The target is bacterial acyl-[acyl-carrier-protein]--UDP-N-acetylglucosamine O-acyltransferase.

Target sequence, possibly only part of the enzyme: MTTHQTSIISNNATIGGNVSIGQFTTIYDNVIIGDNVTIEGYCEIGVSNNLSEGLPLYIGNNSHIRSHSIFYEGSKFEEGLVTGHRVTVREKTAAEKICR

Starting nanobody, numbered sequentially along the chain: QVQLQESGGGLVQAGGSLRLSCAASGSLSSLDTLGWYRQAPGKQRELVAVIIFEHTKYADSVKGRFTISRDNAKNTVYLQMDSLRPEDTAVYYCNAYPRYDGRNGYWGQGTQVTVSS

In silico complex, binder last:
């Protein structure tokens, strides 16, 4: 896992192999990240909200989250999620695969 | 449509064990999120354990004592509960979500677990 000094990564998060986490990005407790994932800087990954009903945020293999994005817990992306910058992903969003 | 039916609840002494079963009327292979929730009297329902795709997660209060598992051949989800405590007393609900659907889950009717001191 590649990180920066300003990254904050919870010990309770499950993070796979070959993961890159950018500067000033926070990975919260209730998060599962697969293999070969890039999360750029200034992201909030797995923000708590009662609407999730405790379900984790799942970001599957081969995903790329661009900078300044906010992901709440309770959504699931099986693999290949690619985002633009500054996205907000609410609870209970689900997708199989997002190619480009 | 999938219907879920819990069984295996009952009365047990503190320190004992129970195994809950959740039988599905449809195929488990179409479900990517399988979970157990519990609700004690006067409290909000809380997630206890979940299988999501190939990973599991547990509530901190049950880590090391509870184990969630699935058997696709039997269309059944299990919750093995060991080292039970009085605070584990609750109605336990089985829950599942279809692939690519985070909003429309299926729920069982619940099974009562009572742990006496």

Every structure here is computed, and every effect on binding is a prediction from the modelled interface, not a measurement.

The first variant, R103K, changes a CDR3 arginine that only grazes target Glu91 and Lys92. The substitution seems to leave predicted affinity intact. Lysine keeps the positive charge and a marginal contact with Lys92, and the starting design remains the running best.

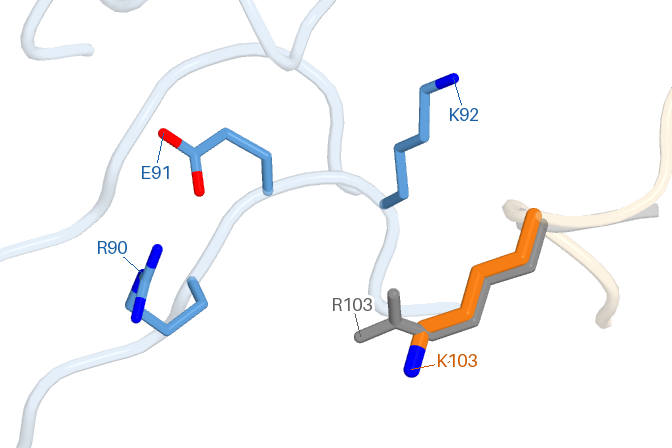
R103K near target Arg90, Glu91 and Lys92, with the old side chain gray, the new one orange and target residues blue. In every panel, a dashed line is a polar contact in that particular model; some don't hold up in repeat predictions, and the text doesn't count them.

F53R replaces a CDR2 phenylalanine that lies against target Tyr58, Lys76 and Glu78. The variant shows far poorer predicted binding. It has no reliable modelled pose, so contacts cannot explain the loss, although a flexible, charged chain is plausibly a poor substitute for a flat ring.

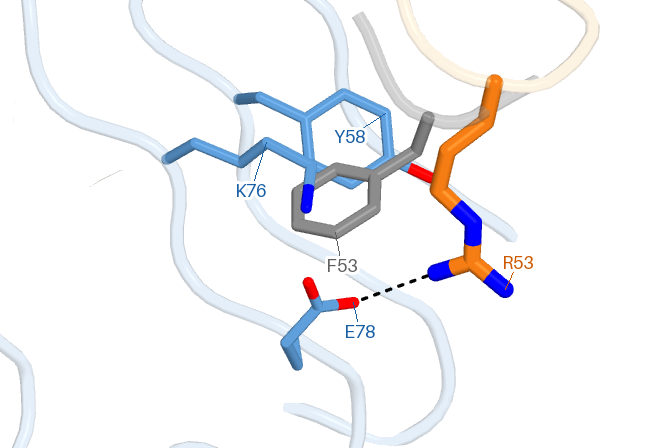
F53R with target Tyr58, Lys76 and Glu78.

R103Y puts a ring in place of the binder arginine at the edge of target Glu91 and Lys92. The expectation is that binding stays about the same, and the running best stands. The tyrosine meets target Leu55, Ser75, Lys76 and Lys92 and hydrogen-bonds to the Lys76 backbone. Losses elsewhere may offset this, including hydrogen bonds from binder His55 to target Tyr58 and binder Tyr97 to target Glu53.

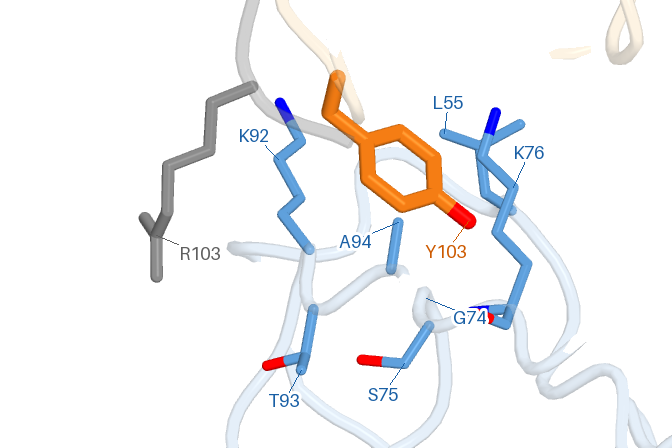
R103Y with target Leu55, Ser75, Lys76 and Lys92.

F53V removes the binder ring that spans target Tyr58, Lys76 and Glu78. Against the running best, the variant is predicted to bind far more weakly. Valine reaches only Tyr58, and binder Thr33 and Pro98 lose their hydrogen bonds to Lys76, suggesting that the ring helps organize its surroundings.

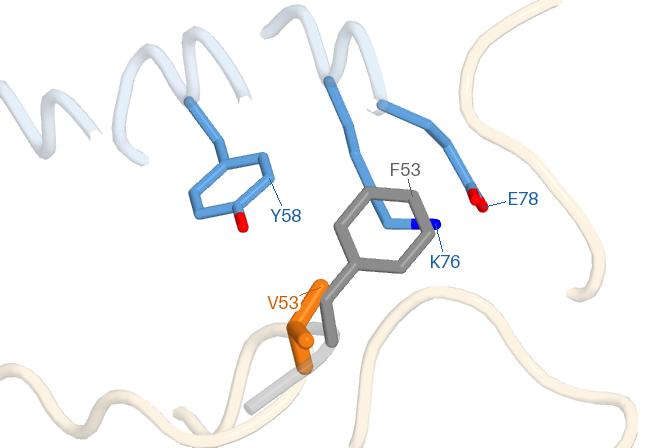
F53V with target Tyr58, Lys76 and Glu78.

V50L lengthens a CDR2 side chain that rests on target Pro56. Following this substitution, predicted binding is enhanced, and the variant becomes the running best. Leucine covers target Leu55 as well as Pro56, probably burying more of this nonpolar patch. Binder Lys57 also trades a hydrogen bond to the target Asn12 backbone for one to Asn30.

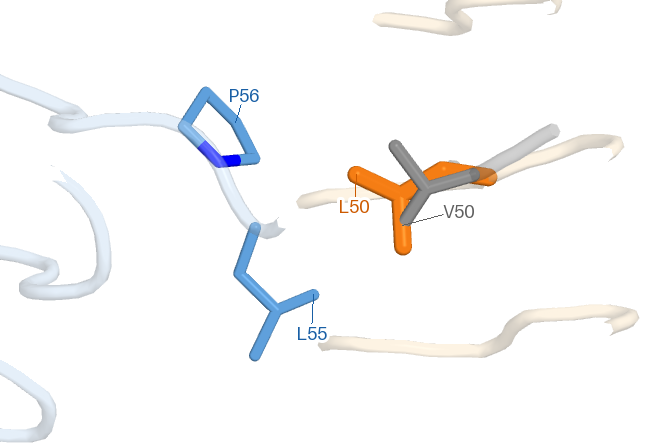
V50L with target Leu55 and Pro56.

F53I, made with Leu50 in place, exchanges the binder ring on target Tyr58, Lys76 and Glu78 for a branched chain. It seems to diminish predicted affinity. Isoleucine retains Tyr58 and Glu78 but misses Lys76, so nonpolar character alone appears insufficient.

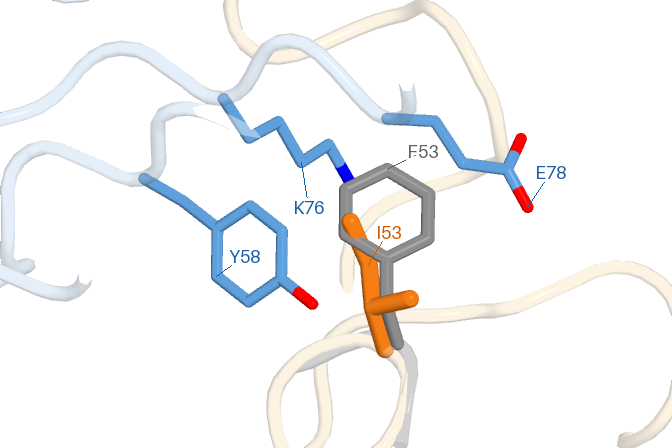
F53I with target Tyr58, Lys76 and Glu78.

E54I alters a CDR2 glutamate in marginal contact with target Tyr58 and Asn61. The variant shows poorer computed binding. Isoleucine merely brushes Tyr58. The contacts explain little, though this peripheral position may prefer a polar group.

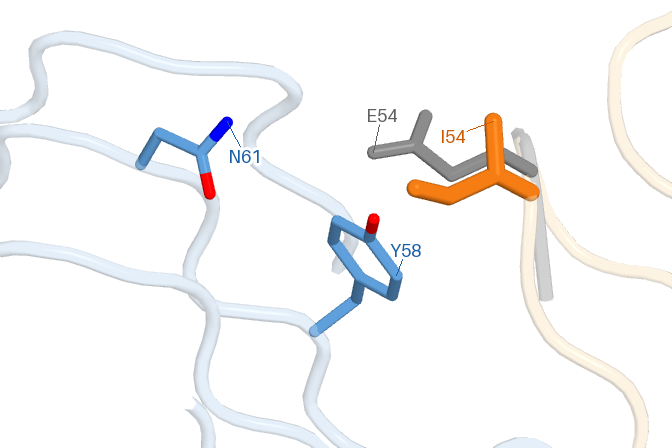
E54I with target Tyr58 and Asn61.

R103Y is next made in the Leu50 background, where binder Arg103 lies against target Lys92. The prediction is that it weakens binding. Tyrosine now contacts only Lys92, without the wider reach it had before, so its effect seems to depend on the rest of the interface.

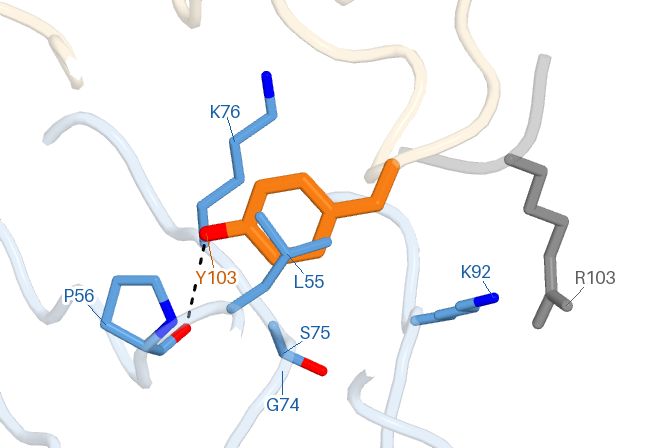
R103Y with target Leu55, Lys76 and Lys92, the old binder laid onto the new pose.

I52M/K57V changes CDR2, where Ile52 touches target Pro56 and Tyr58, while Lys57 hydrogen-bonds to target Asn30 and lies along Ile32 and Pro56. Compared with the running best, the variant is expected to bind more weakly. Methionine adds a contact with target Lys76, but valine only skims Ile32. Losing the lysine's reach is a plausible cause, though the substitutions are not separated.

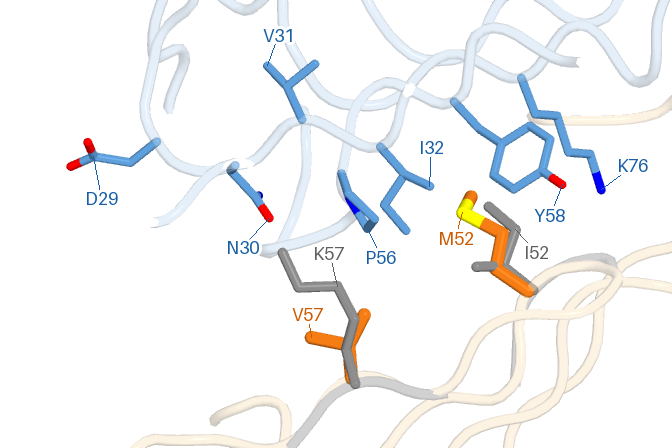
I52M/K57V with target Asn30, Ile32, Pro56, Tyr58 and Lys76.

Y97F/Y100V replaces two CDR3 tyrosines. Tyr97 hydrogen-bonds to target Glu53 and touches Leu55, and Tyr100 rests against and hydrogen-bonds to target Glu96. With these substitutions, predicted binding is reduced. The new side chains keep the packing but lack hydroxyls for the hydrogen bonds, and either change could be responsible.

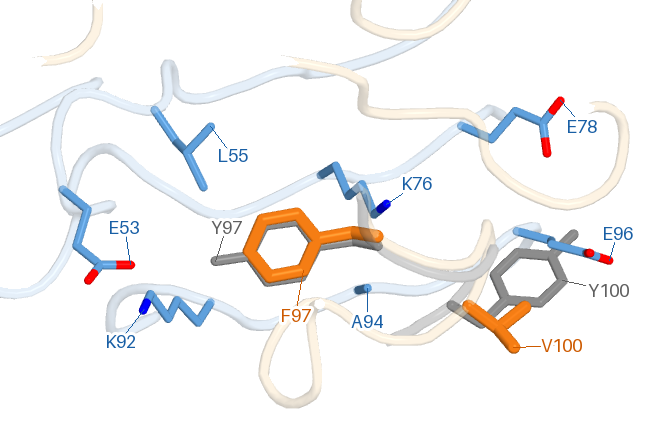
Y97F/Y100V with target Glu53, Leu55 and Glu96.

I52V shortens the binder side chain that bridges target Pro56 and Tyr58. It appears to lower computed affinity. Valine keeps Tyr58 but loses Pro56, so even one missing carbon probably leaves this surface underfilled.

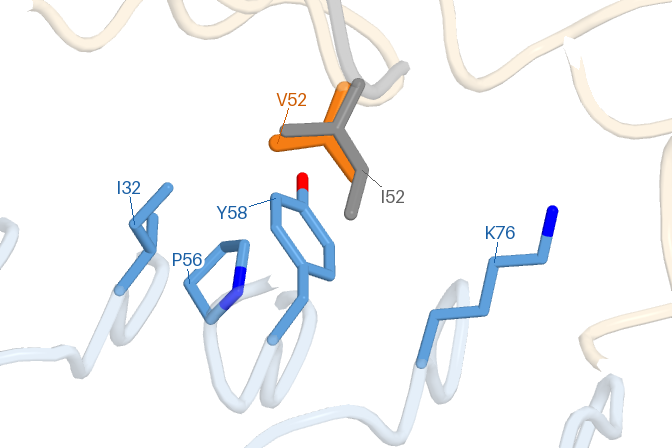
I52V with target Pro56 and Tyr58.

D32S/R99S changes the residues that form salt bridges from CDR1 to target Lys76 and from CDR3 to target Glu78, respectively. The variant shows poorer predicted binding. Both salt bridges disappear, as does the hydrogen bond from binder Thr33 to Lys76. Charge pairing likely matters here, although the share of each substitution is unknown.

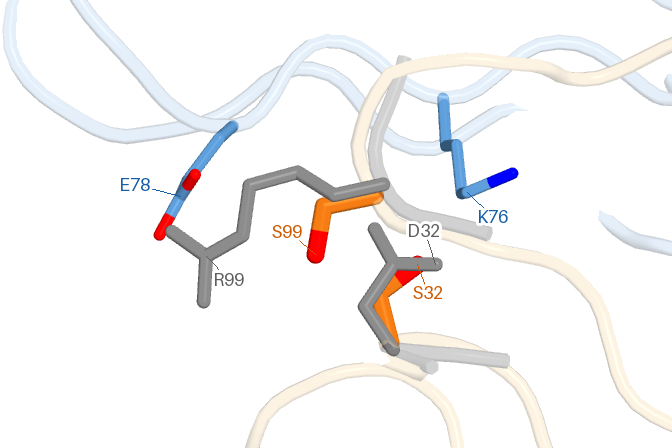
D32S/R99S with target Lys76 and Glu78.

F53N/R103L replaces the binder ring on target Tyr58, Lys76 and Glu78 and the binder arginine against target Lys92. The expectation is that binding weakens greatly. Leucine keeps the Lys92 contact, and asparagine hydrogen-bonds to each of the ring's former partners, but binder Asp32 and Thr33 lose contacts with Lys76. Polar bonds may not replace the ring's broad surface, though R103L could also contribute.

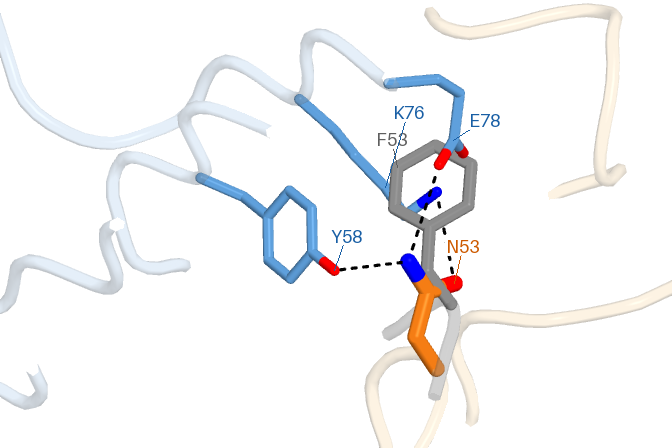
F53N with target Tyr58, Lys76 and Glu78.

I52Y/R103Y introduces tyrosines where the binder touches target Pro56 and Tyr58 and, separately, Lys92. Relative to the running best, the variant is predicted to bind far more weakly. Its pose is too uncertain to interpret. R103Y alone was less damaging, which suggests that a bulky ring at binder position 52 adds to the loss.

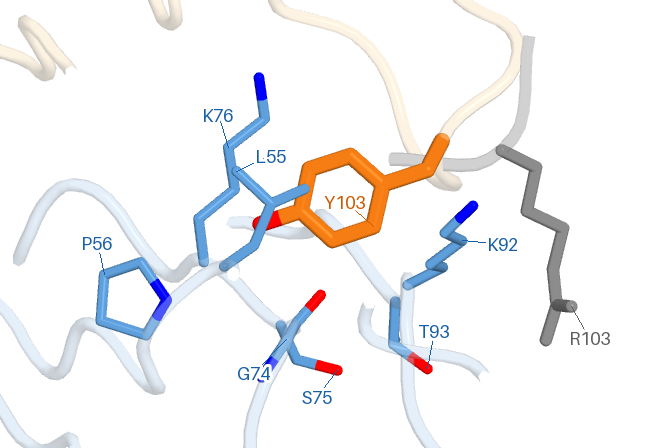
R103Y with target Leu55, Lys76 and Lys92, the variant laid onto the earlier design's pose.

L31F/Y100G changes a CDR1 leucine with no steady target contact and the CDR3 tyrosine bonded to target Glu96. Following these substitutions, predicted binding is enhanced, and both enter the running best. Phe31 also makes no steady contact, and Gly100 only brushes the target. However, binder Arg99 now lies against Glu96, and the binder Asp101 backbone hydrogen-bonds to target Lys76. Glycine may let the loop settle closer, but an indirect effect of Phe31 cannot be excluded.

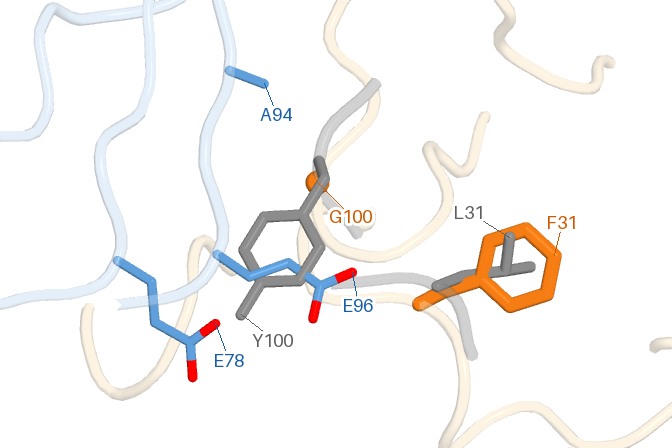
L31F/Y100G with target Glu78, Ala94 and Glu96.

G102Q adds a side chain to a CDR3 glycine that sits loosely near target Lys76, Lys92 and Ala94. It seems to enhance predicted affinity and joins the running best. Glutamine lies against target Leu55, Lys76 and Lys92 and hydrogen-bonds to Lys76. It probably fills vacant space while offering an uncharged polar tip that suits the lysines.

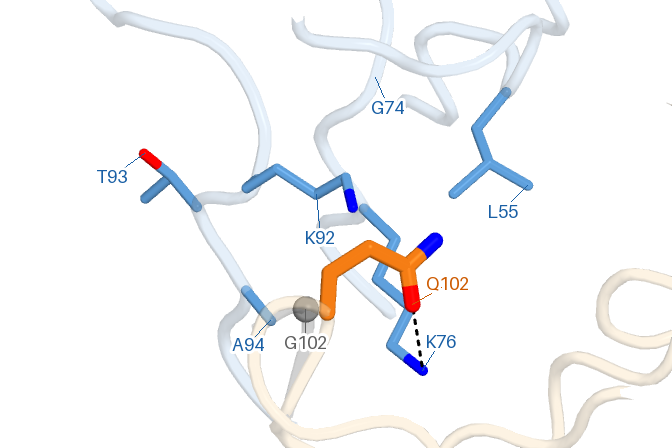
G102Q with target Leu55, Lys76 and Lys92.

F53D places an acid where the binder ring meets target Tyr58, Lys76 and Glu78. The variant shows poorer computed binding. Aspartate gains a salt bridge to Lys76 and a hydrogen bond to Tyr58, but sits near the like-charged Glu78, and binder Thr33, Glu54 and Lys57 lose hydrogen bonds. A neutral ring probably suits this mixed-charge surface better.

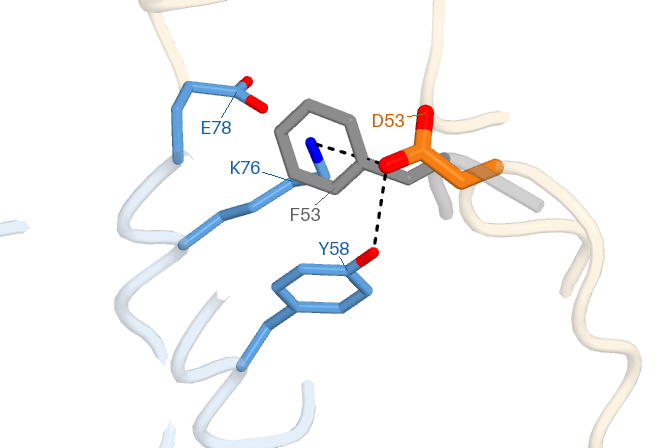
F53D with target Tyr58, Lys76 and Glu78.

R99K/G100Y alters the binder arginine that pairs with target Glu78 and touches Glu96, along with the adjacent glycine, which makes only slight contact. The prediction is that binding weakens. Tyrosine hydrogen-bonds to Glu78 and meets target Ala95 and Glu96, but lysine fails to keep the salt bridge. Binder Arg45 also loses its salt bridge to target Glu53. These losses may outweigh the gains, though neither substitution is tested alone.

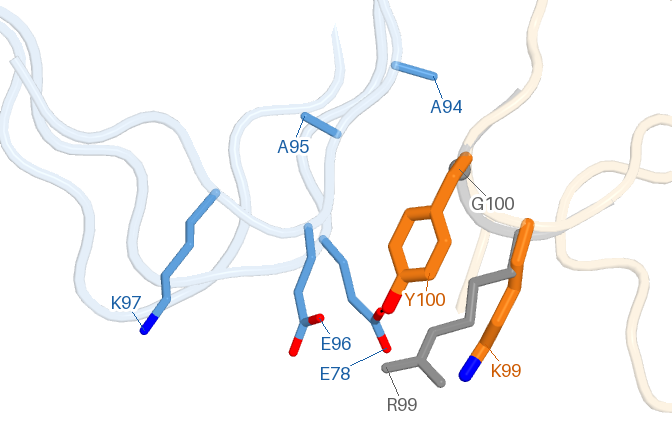
R99K/G100Y with target Glu78, Ala95 and Glu96.

The best design overall carries L31F/V50L/Y100G/G102Q. It has a confidently modelled interface and is predicted to bind far better than the starting nanobody.

Final sequence: QVQLQESGGGLVQAGGSLRLSCAASGSLSSFDTLGWYRQAPGKQRELVALIIFEHTKYADSVKGRFTISRDNAKNTVYLQMDSLRPEDTAVYYCNAYPRGDQRNGYWGQGTQVTVSS

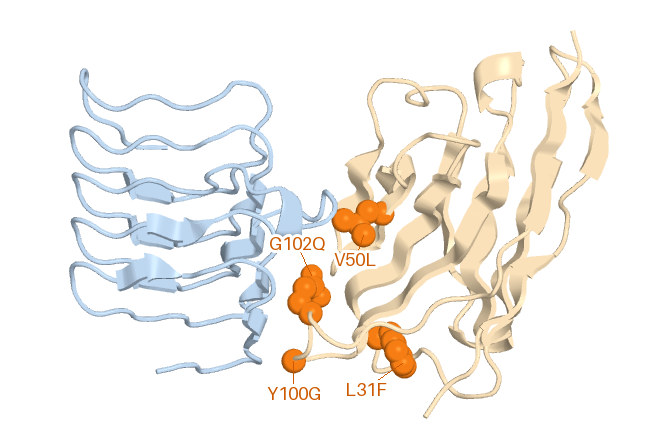
The final complex, with the target pale blue, the binder pale orange and side chains that differ from the start as orange spheres.

The predictions favor a binder that surrounds target Lys76 with polar partners, here Asp32, Thr33, Gln102 and the backbone of Pro98 and Asp101. They favor phenylalanine at binder position 53, across target Tyr58, Lys76 and Glu78, and medium-sized aliphatic side chains, Leu50 and Ile52, over target Leu55, Pro56 and Tyr58. Binder Arg99 pairs with target Glu78, Arg45 and Tyr97 engage target Glu53, and Lys57 reaches target Asn30, although support for these comes only from modelled contacts and combined substitutions. Glycine at binder position 100 is favored together with Phe31.

In the binder, the predictions argue against aliphatic, polar or charged replacements for Phe53, shortening Ile52 and putting isoleucine at position 54. More tentatively, they disfavor a ring at position 52 and the removal of salt bridges. Position 103 tolerates lysine but gains nothing from tyrosine.